# Side-chain swaps in a minibinder against a Bacteroides DUF4248 protein

The binder covered a surface of loops and short helical stretches on its target, a DUF4248 domain-containing protein from Bacteroides. A hydrophobic patch of phenylalanine and leucine lay beside histidines and threonines, with arginine at one end.

Target sequence: MIKVEKEVSNDYIIKGFKHFTQLATEYFQGHPDCNAARKRMRDTIDANLQLKAELTAASYTEHTTLLSPKMQQIIWAHWGPPIISLSENHANESDNKRV

Starting binder, 93 residues: PSKKEIFFMLLRELVRKAKTFFKNLLKENDLNEKQKKELIELADSFFDALDNLPEEEKEEYEKMTVEEIKEDFKNMYKMAKEDFTEAVKELKQ

The binder's second and third helices covered target Phe17 and Leu66, formed hydrogen bonds with target His19, Thr21, His63 and Thr65, and offered glutamates to target Arg38. Every structure and outcome here reflects a computer model's picture of the interface, and none was measured. Each variant carried swaps in the template, the best binder up to that point.

## Variant 1

With tryptophan in place of both Glu38 and Met76, predicted affinity fell sharply. The variant could not be placed reliably on the target. Binder Glu38 had made no lasting contact, whereas Met76 had rested on target Leu66. A bulky indole may have crowded that patch, though neither swap was tested alone.

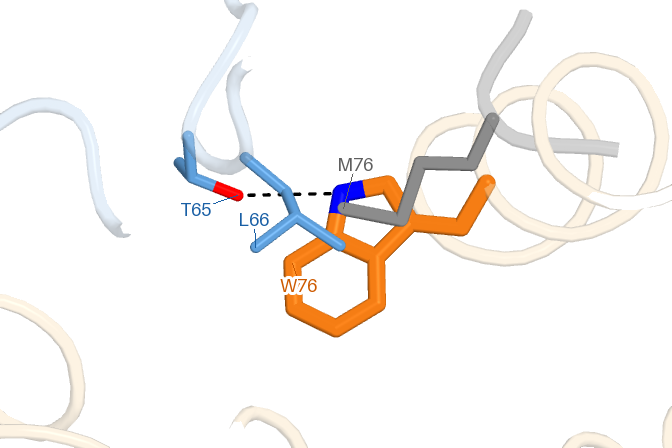
Tryptophan (orange) in place of binder Met76 (gray), with target Thr65 and Leu66 (blue). Only one of the repeated predictions is pictured each time, with dashes for its possible hydrogen bonds; a bond that most other predictions lack is treated as absent in the text.

## Variant 2

Valine in place of Phe46 and leucine in place of Glu68 gave a variant predicted to bind far more weakly. No dependable binding arrangement emerged. Binder Phe46 had covered target Phe17 and Leu66, and binder Glu68 had hydrogen-bonded to target His63. Valine offers less surface and leucine's side chain cannot hydrogen-bond, so either loss could have mattered.

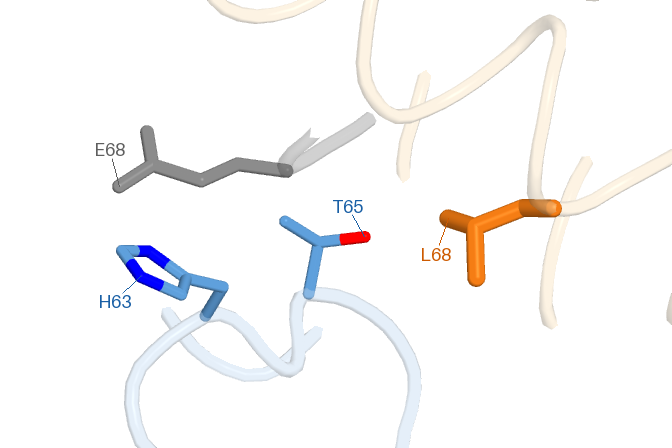
Leucine in place of binder Glu68, overlaid on the template's pose, with target His63 and Thr65.

## Variant 3

Leucine in place of Met79 lowered predicted affinity greatly. The methionine, on helix 3, had touched target Phe17, Leu66, Ser68 and Met71; with leucine, the binder's position became uncertain. Both are hydrophobic, which suggested that leucine's branched shape was the difficulty.

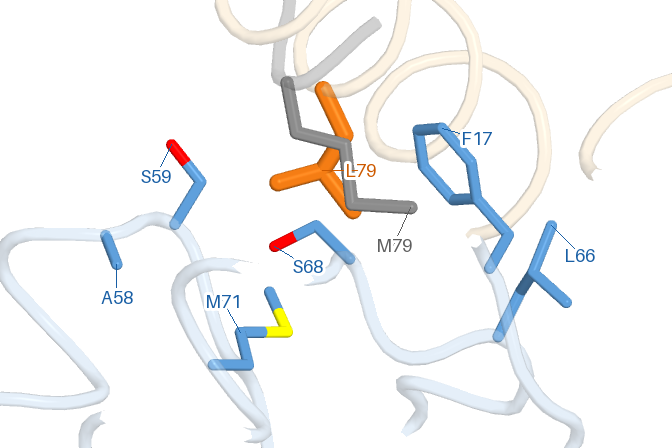
Leucine in place of binder Met79, with target Phe17, Leu66, Ser68 and Met71.

## Variant 4

Aspartate in place of Asn75, together with tryptophan in place of Glu90, was predicted to weaken binding. Binder position 75 only grazed target Ser59 and Thr61 before and after. The tryptophan lay against target Lys3, where the glutamate had held no stable contact. These contacts did not explain the decline.

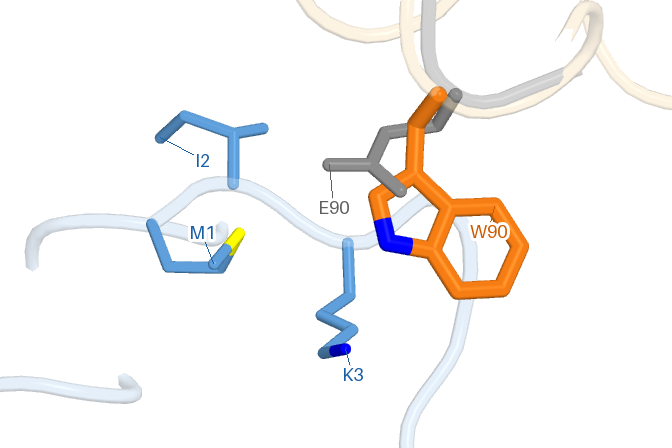
Tryptophan in place of binder Glu90, with target Met1, Ile2 and Lys3.

## Variant 5

With phenylalanine in place of Tyr61, predicted affinity rose sharply, and this variant became the template. The ring on helix 2 still leaned on target Thr65 but lost its hydrogen bond. Binder Asp72, already bonded to that threonine, now also pressed against it, so removing the hydroxyl may have allowed a closer fit. The gain came despite binder Lys63 approaching the similarly charged target Arg38.

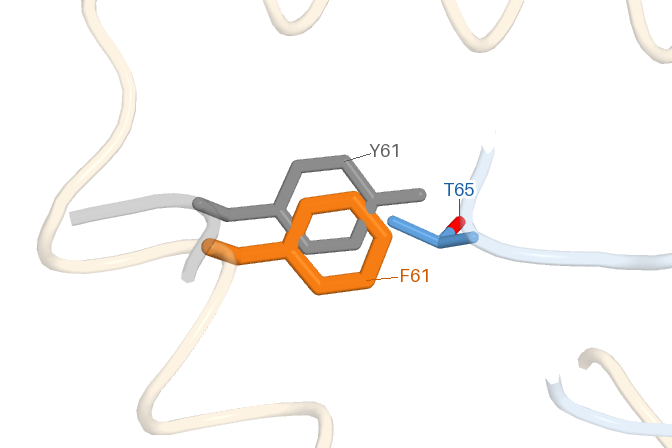
Phenylalanine in place of binder Tyr61, with target Thr65.

## Variant 6

Serine in place of Asp72 was predicted to make binding much weaker. The aspartate had nestled against target Thr65 and hydrogen-bonded to it; serine merely brushed target His63. Binder Met76 also left target Leu66, although binder Leu42 gained target Pro69. Serine was perhaps too short to keep helix 3 seated.

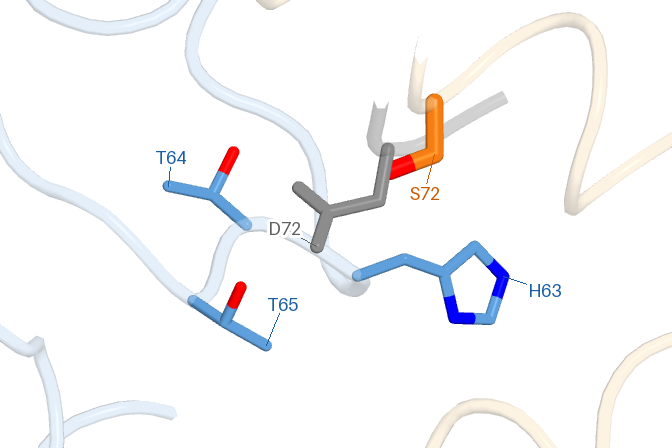
Serine in place of binder Asp72, with target His63, Thr64 and Thr65.

## Variant 7

Alanine in place of Leu11 reduced predicted affinity. Neither residue, on helix 1, consistently touched the target, so the interface offered no explanation. The smaller side chain may have loosened the binder's own core.

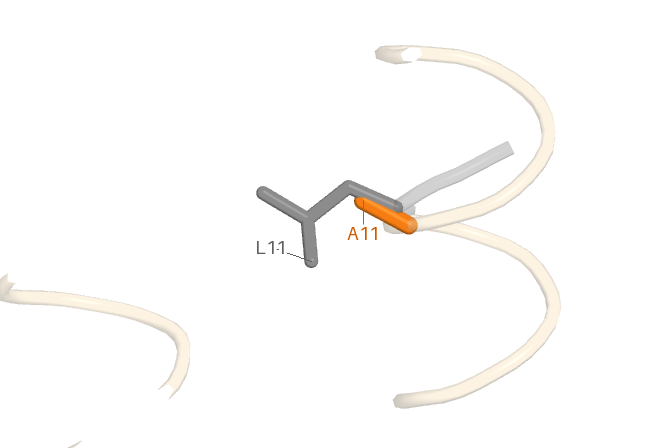
Alanine in place of binder Leu11, with no target residue near enough to show.

## Variant 8

Leucine in place of Met79, now on the Phe61 template, was predicted to bind far more weakly. Leucine kept target Met71 and reached Ser59, but gave up Phe17, Leu66 and Ser68. New contacts from binder Ala49 to target His19 and binder Lys78 to target Ser59 did not compensate. A poor fit of the branched side chain again seemed plausible.

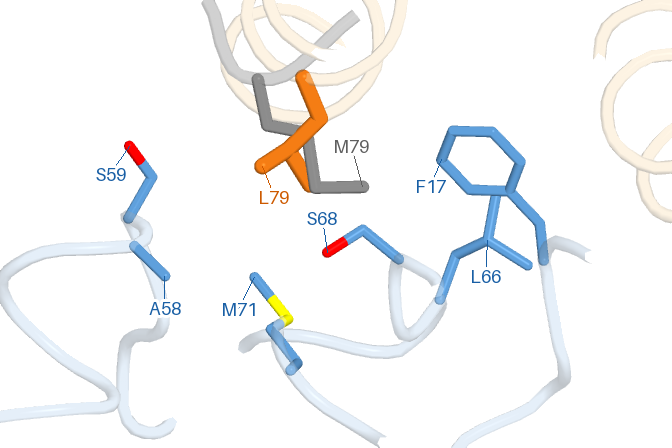
Leucine in place of binder Met79, with target Phe17, Ser59, Leu66 and Met71.

## Variant 9

Given tyrosine in place of Lys78, the binder was predicted to bind more weakly. Lysine had skimmed target Ser59, and tyrosine found no regular partner. So small a change in contact left the cause unclear.

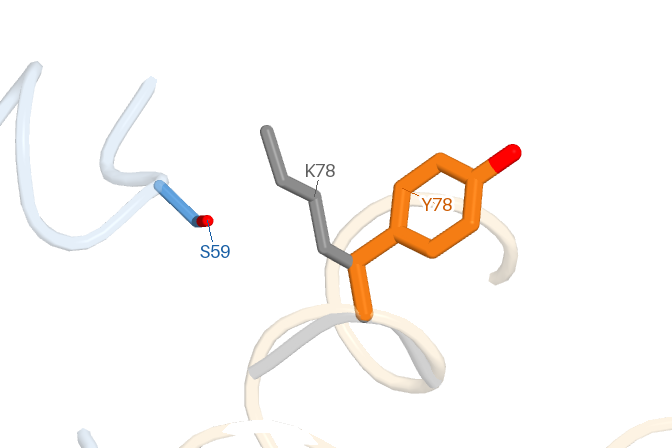
Tyrosine in place of binder Lys78, with target Ser59.

## Variant 10

Glutamine in place of Ser45 brought a large fall in predicted affinity. Both residues lay against target Gly16, but only serine hydrogen-bonded to the backbone of target Phe17. Binder Leu42 lost its contact with Phe17 too. The longer side chain probably did not fit where helix 2 ran close to the target backbone.

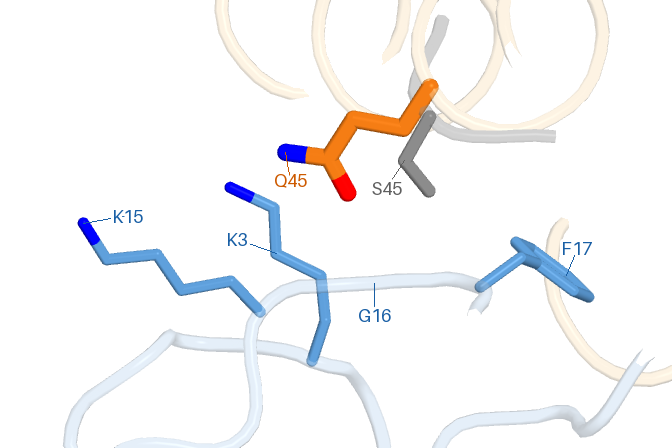
Glutamine in place of binder Ser45, with target Lys15, Gly16 and Phe17.

## Variant 11

Isoleucine in place of Leu53 and lysine in place of Glu67 left predicted affinity about level, and the template was kept. Isoleucine met target His19 more fully than leucine had, while binder Glu57 lost its contact there, possibly an even trade. Binder position 67 stayed unengaged.

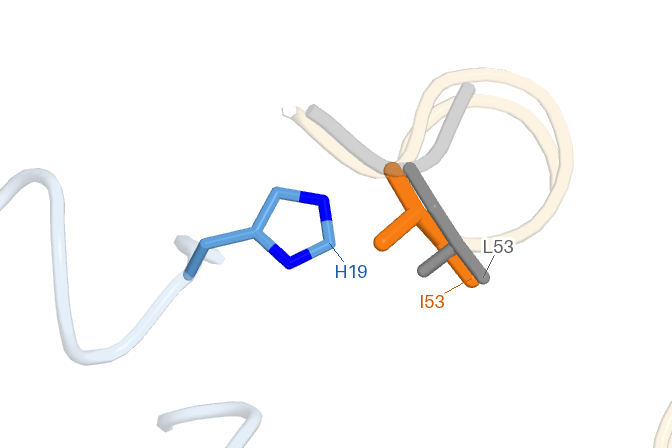
Isoleucine in place of binder Leu53, with target His19.

## Variant 12

With valine in place of both Ala49 and Met79, predicted affinity fell. Binder Val49 kept the backbone hydrogen bond to target His19 and added packing against target Phe17, His19 and Leu66. Of the methionine's partners, binder Val79 retained only target Phe17. Valine branches near the backbone and suits helices poorly, which could have hurt at either site.

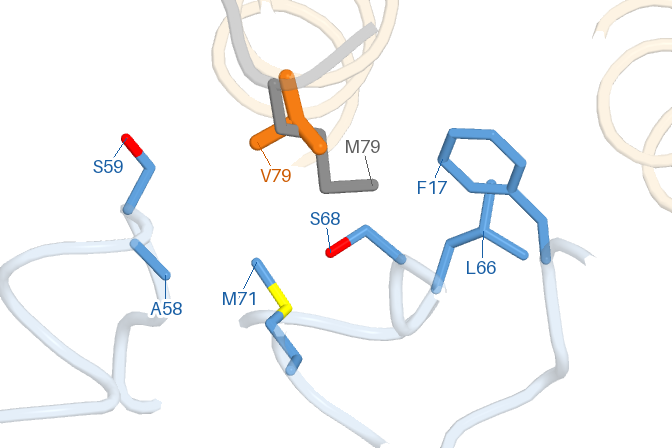
Valine in place of binder Met79, with target Phe17, Leu66, Ser68 and Met71.

## Variant 13

Histidine in place of Asp72 made little difference to predicted affinity and was not carried forward. It gave up target Thr65 and settled against target His63. Binder Glu57 gained a hydrogen bond to target Thr65, while losing one to Thr21 and its packing on His19. Binder Glu56 picked up target Thr21, binder Leu42 reached target Pro69, and binder Glu60 stopped packing against target Arg38. The rearranged bonds may have made up for the missing aspartate.

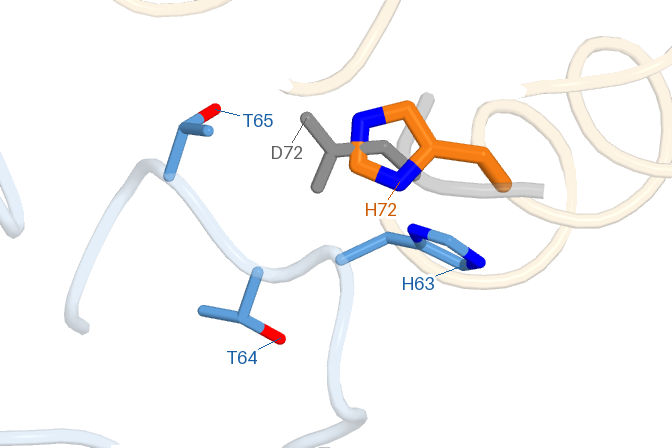
Histidine in place of binder Asp72, with target His63, Thr64 and Thr65.

## Variant 14

The variant with serine in place of Lys19 and alanine in place of Met79 was predicted to bind more tightly, and it became the template. Binder position 19 had no persistent target contact in either form. Alanine surrendered the methionine's packing and only brushed target Ala58, Ser68 and Met71, but binder Ala80 now met target Phe17 and binder Asp83 met target Pro69. A small side chain may have let helix 3 settle closer, although the two swaps were never separated.

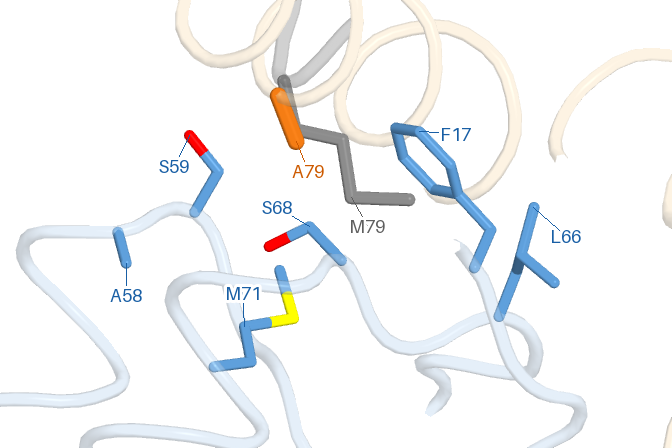
Alanine in place of binder Met79, with target Phe17, Ala58, Ser68 and Met71.

## Variant 15

Lysine in place of Leu53 and arginine in place of Asp83 sent predicted affinity steeply down. The model found no convincing complex. Binder Leu53 had lightly touched target His19 and Thr65, and binder Asp83 had rested on target Pro69. Extra positive charge may have been unwelcome on a surface already bearing lysines and arginines.

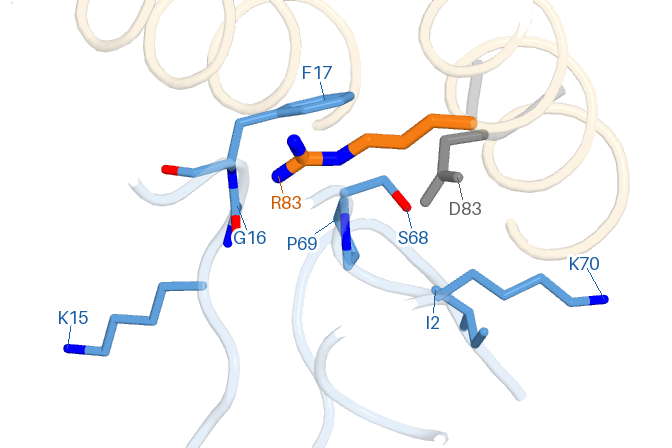
Arginine in place of binder Asp83, overlaid on the template's pose, with target Lys15, Phe17, Pro69 and Lys70.

## Variant 16

With phenylalanine in place of Leu53 and valine in place of Asp72, binding was predicted to be weaker. The ring lay against target His19, which also gained hydrogen bonds from binder Asn52 and Glu57. Valine touched target His63 but lost the aspartate's packing on target Thr64 and Thr65 and its hydrogen bonds to Thr65. As in variant 6, binder Met76 parted from target Leu66, which suggested, without proving, that position 72 was responsible.

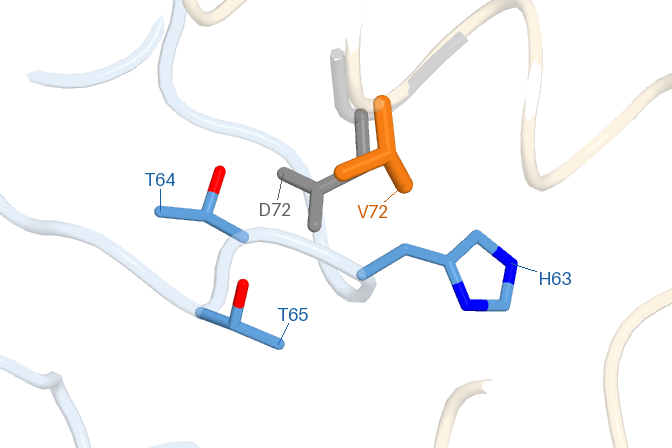
Valine in place of binder Asp72, with target His63, Thr64 and Thr65.

## What the predictions favored

The best design was variant 14, predicted to bind far more tightly than the start. It carried phenylalanine in place of Tyr61, serine in place of Lys19 and alanine in place of Met79.

Final binder: PSKKEIFFMLLRELVRKASTFFKNLLKENDLNEKQKKELIELADSFFDALDNLPEEEKEEFEKMTVEEIKEDFKNMYKAAKEDFTEAVKELKQ

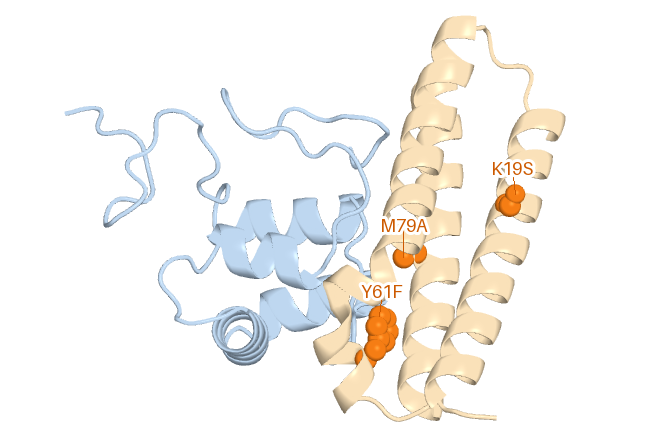
The final complex, with the target in pale blue, the binder in pale orange and the swapped side chains as orange spheres.

The predictions favored a hydrophobic cover over target Phe17 and Leu66, supplied by binder Leu42, Phe46, Ala49, Met76, Ala80 and Phe84, with a small hydrogen-bonding serine at binder position 45. Beside target Thr65 they preferred phenylalanine to tyrosine at position 61, the clearest single gain. Position 72 did best with a polar side chain longer than serine, either aspartate or histidine. Binder glutamates held the polar rim: Glu57 at target Thr21, Glu59 and Glu60 at Arg38, Glu68 at His63, and Glu90 at Lys3.

At binder position 79, designs with alanine or methionine fared better than those with branched side chains. The predictions also argued against lengthening binder Ser45, trimming Leu11 or putting tyrosine at position 78. Less certainly, because those swaps came in pairs, they disfavored more bulk at position 76, less at position 46, and added positive charge facing the target.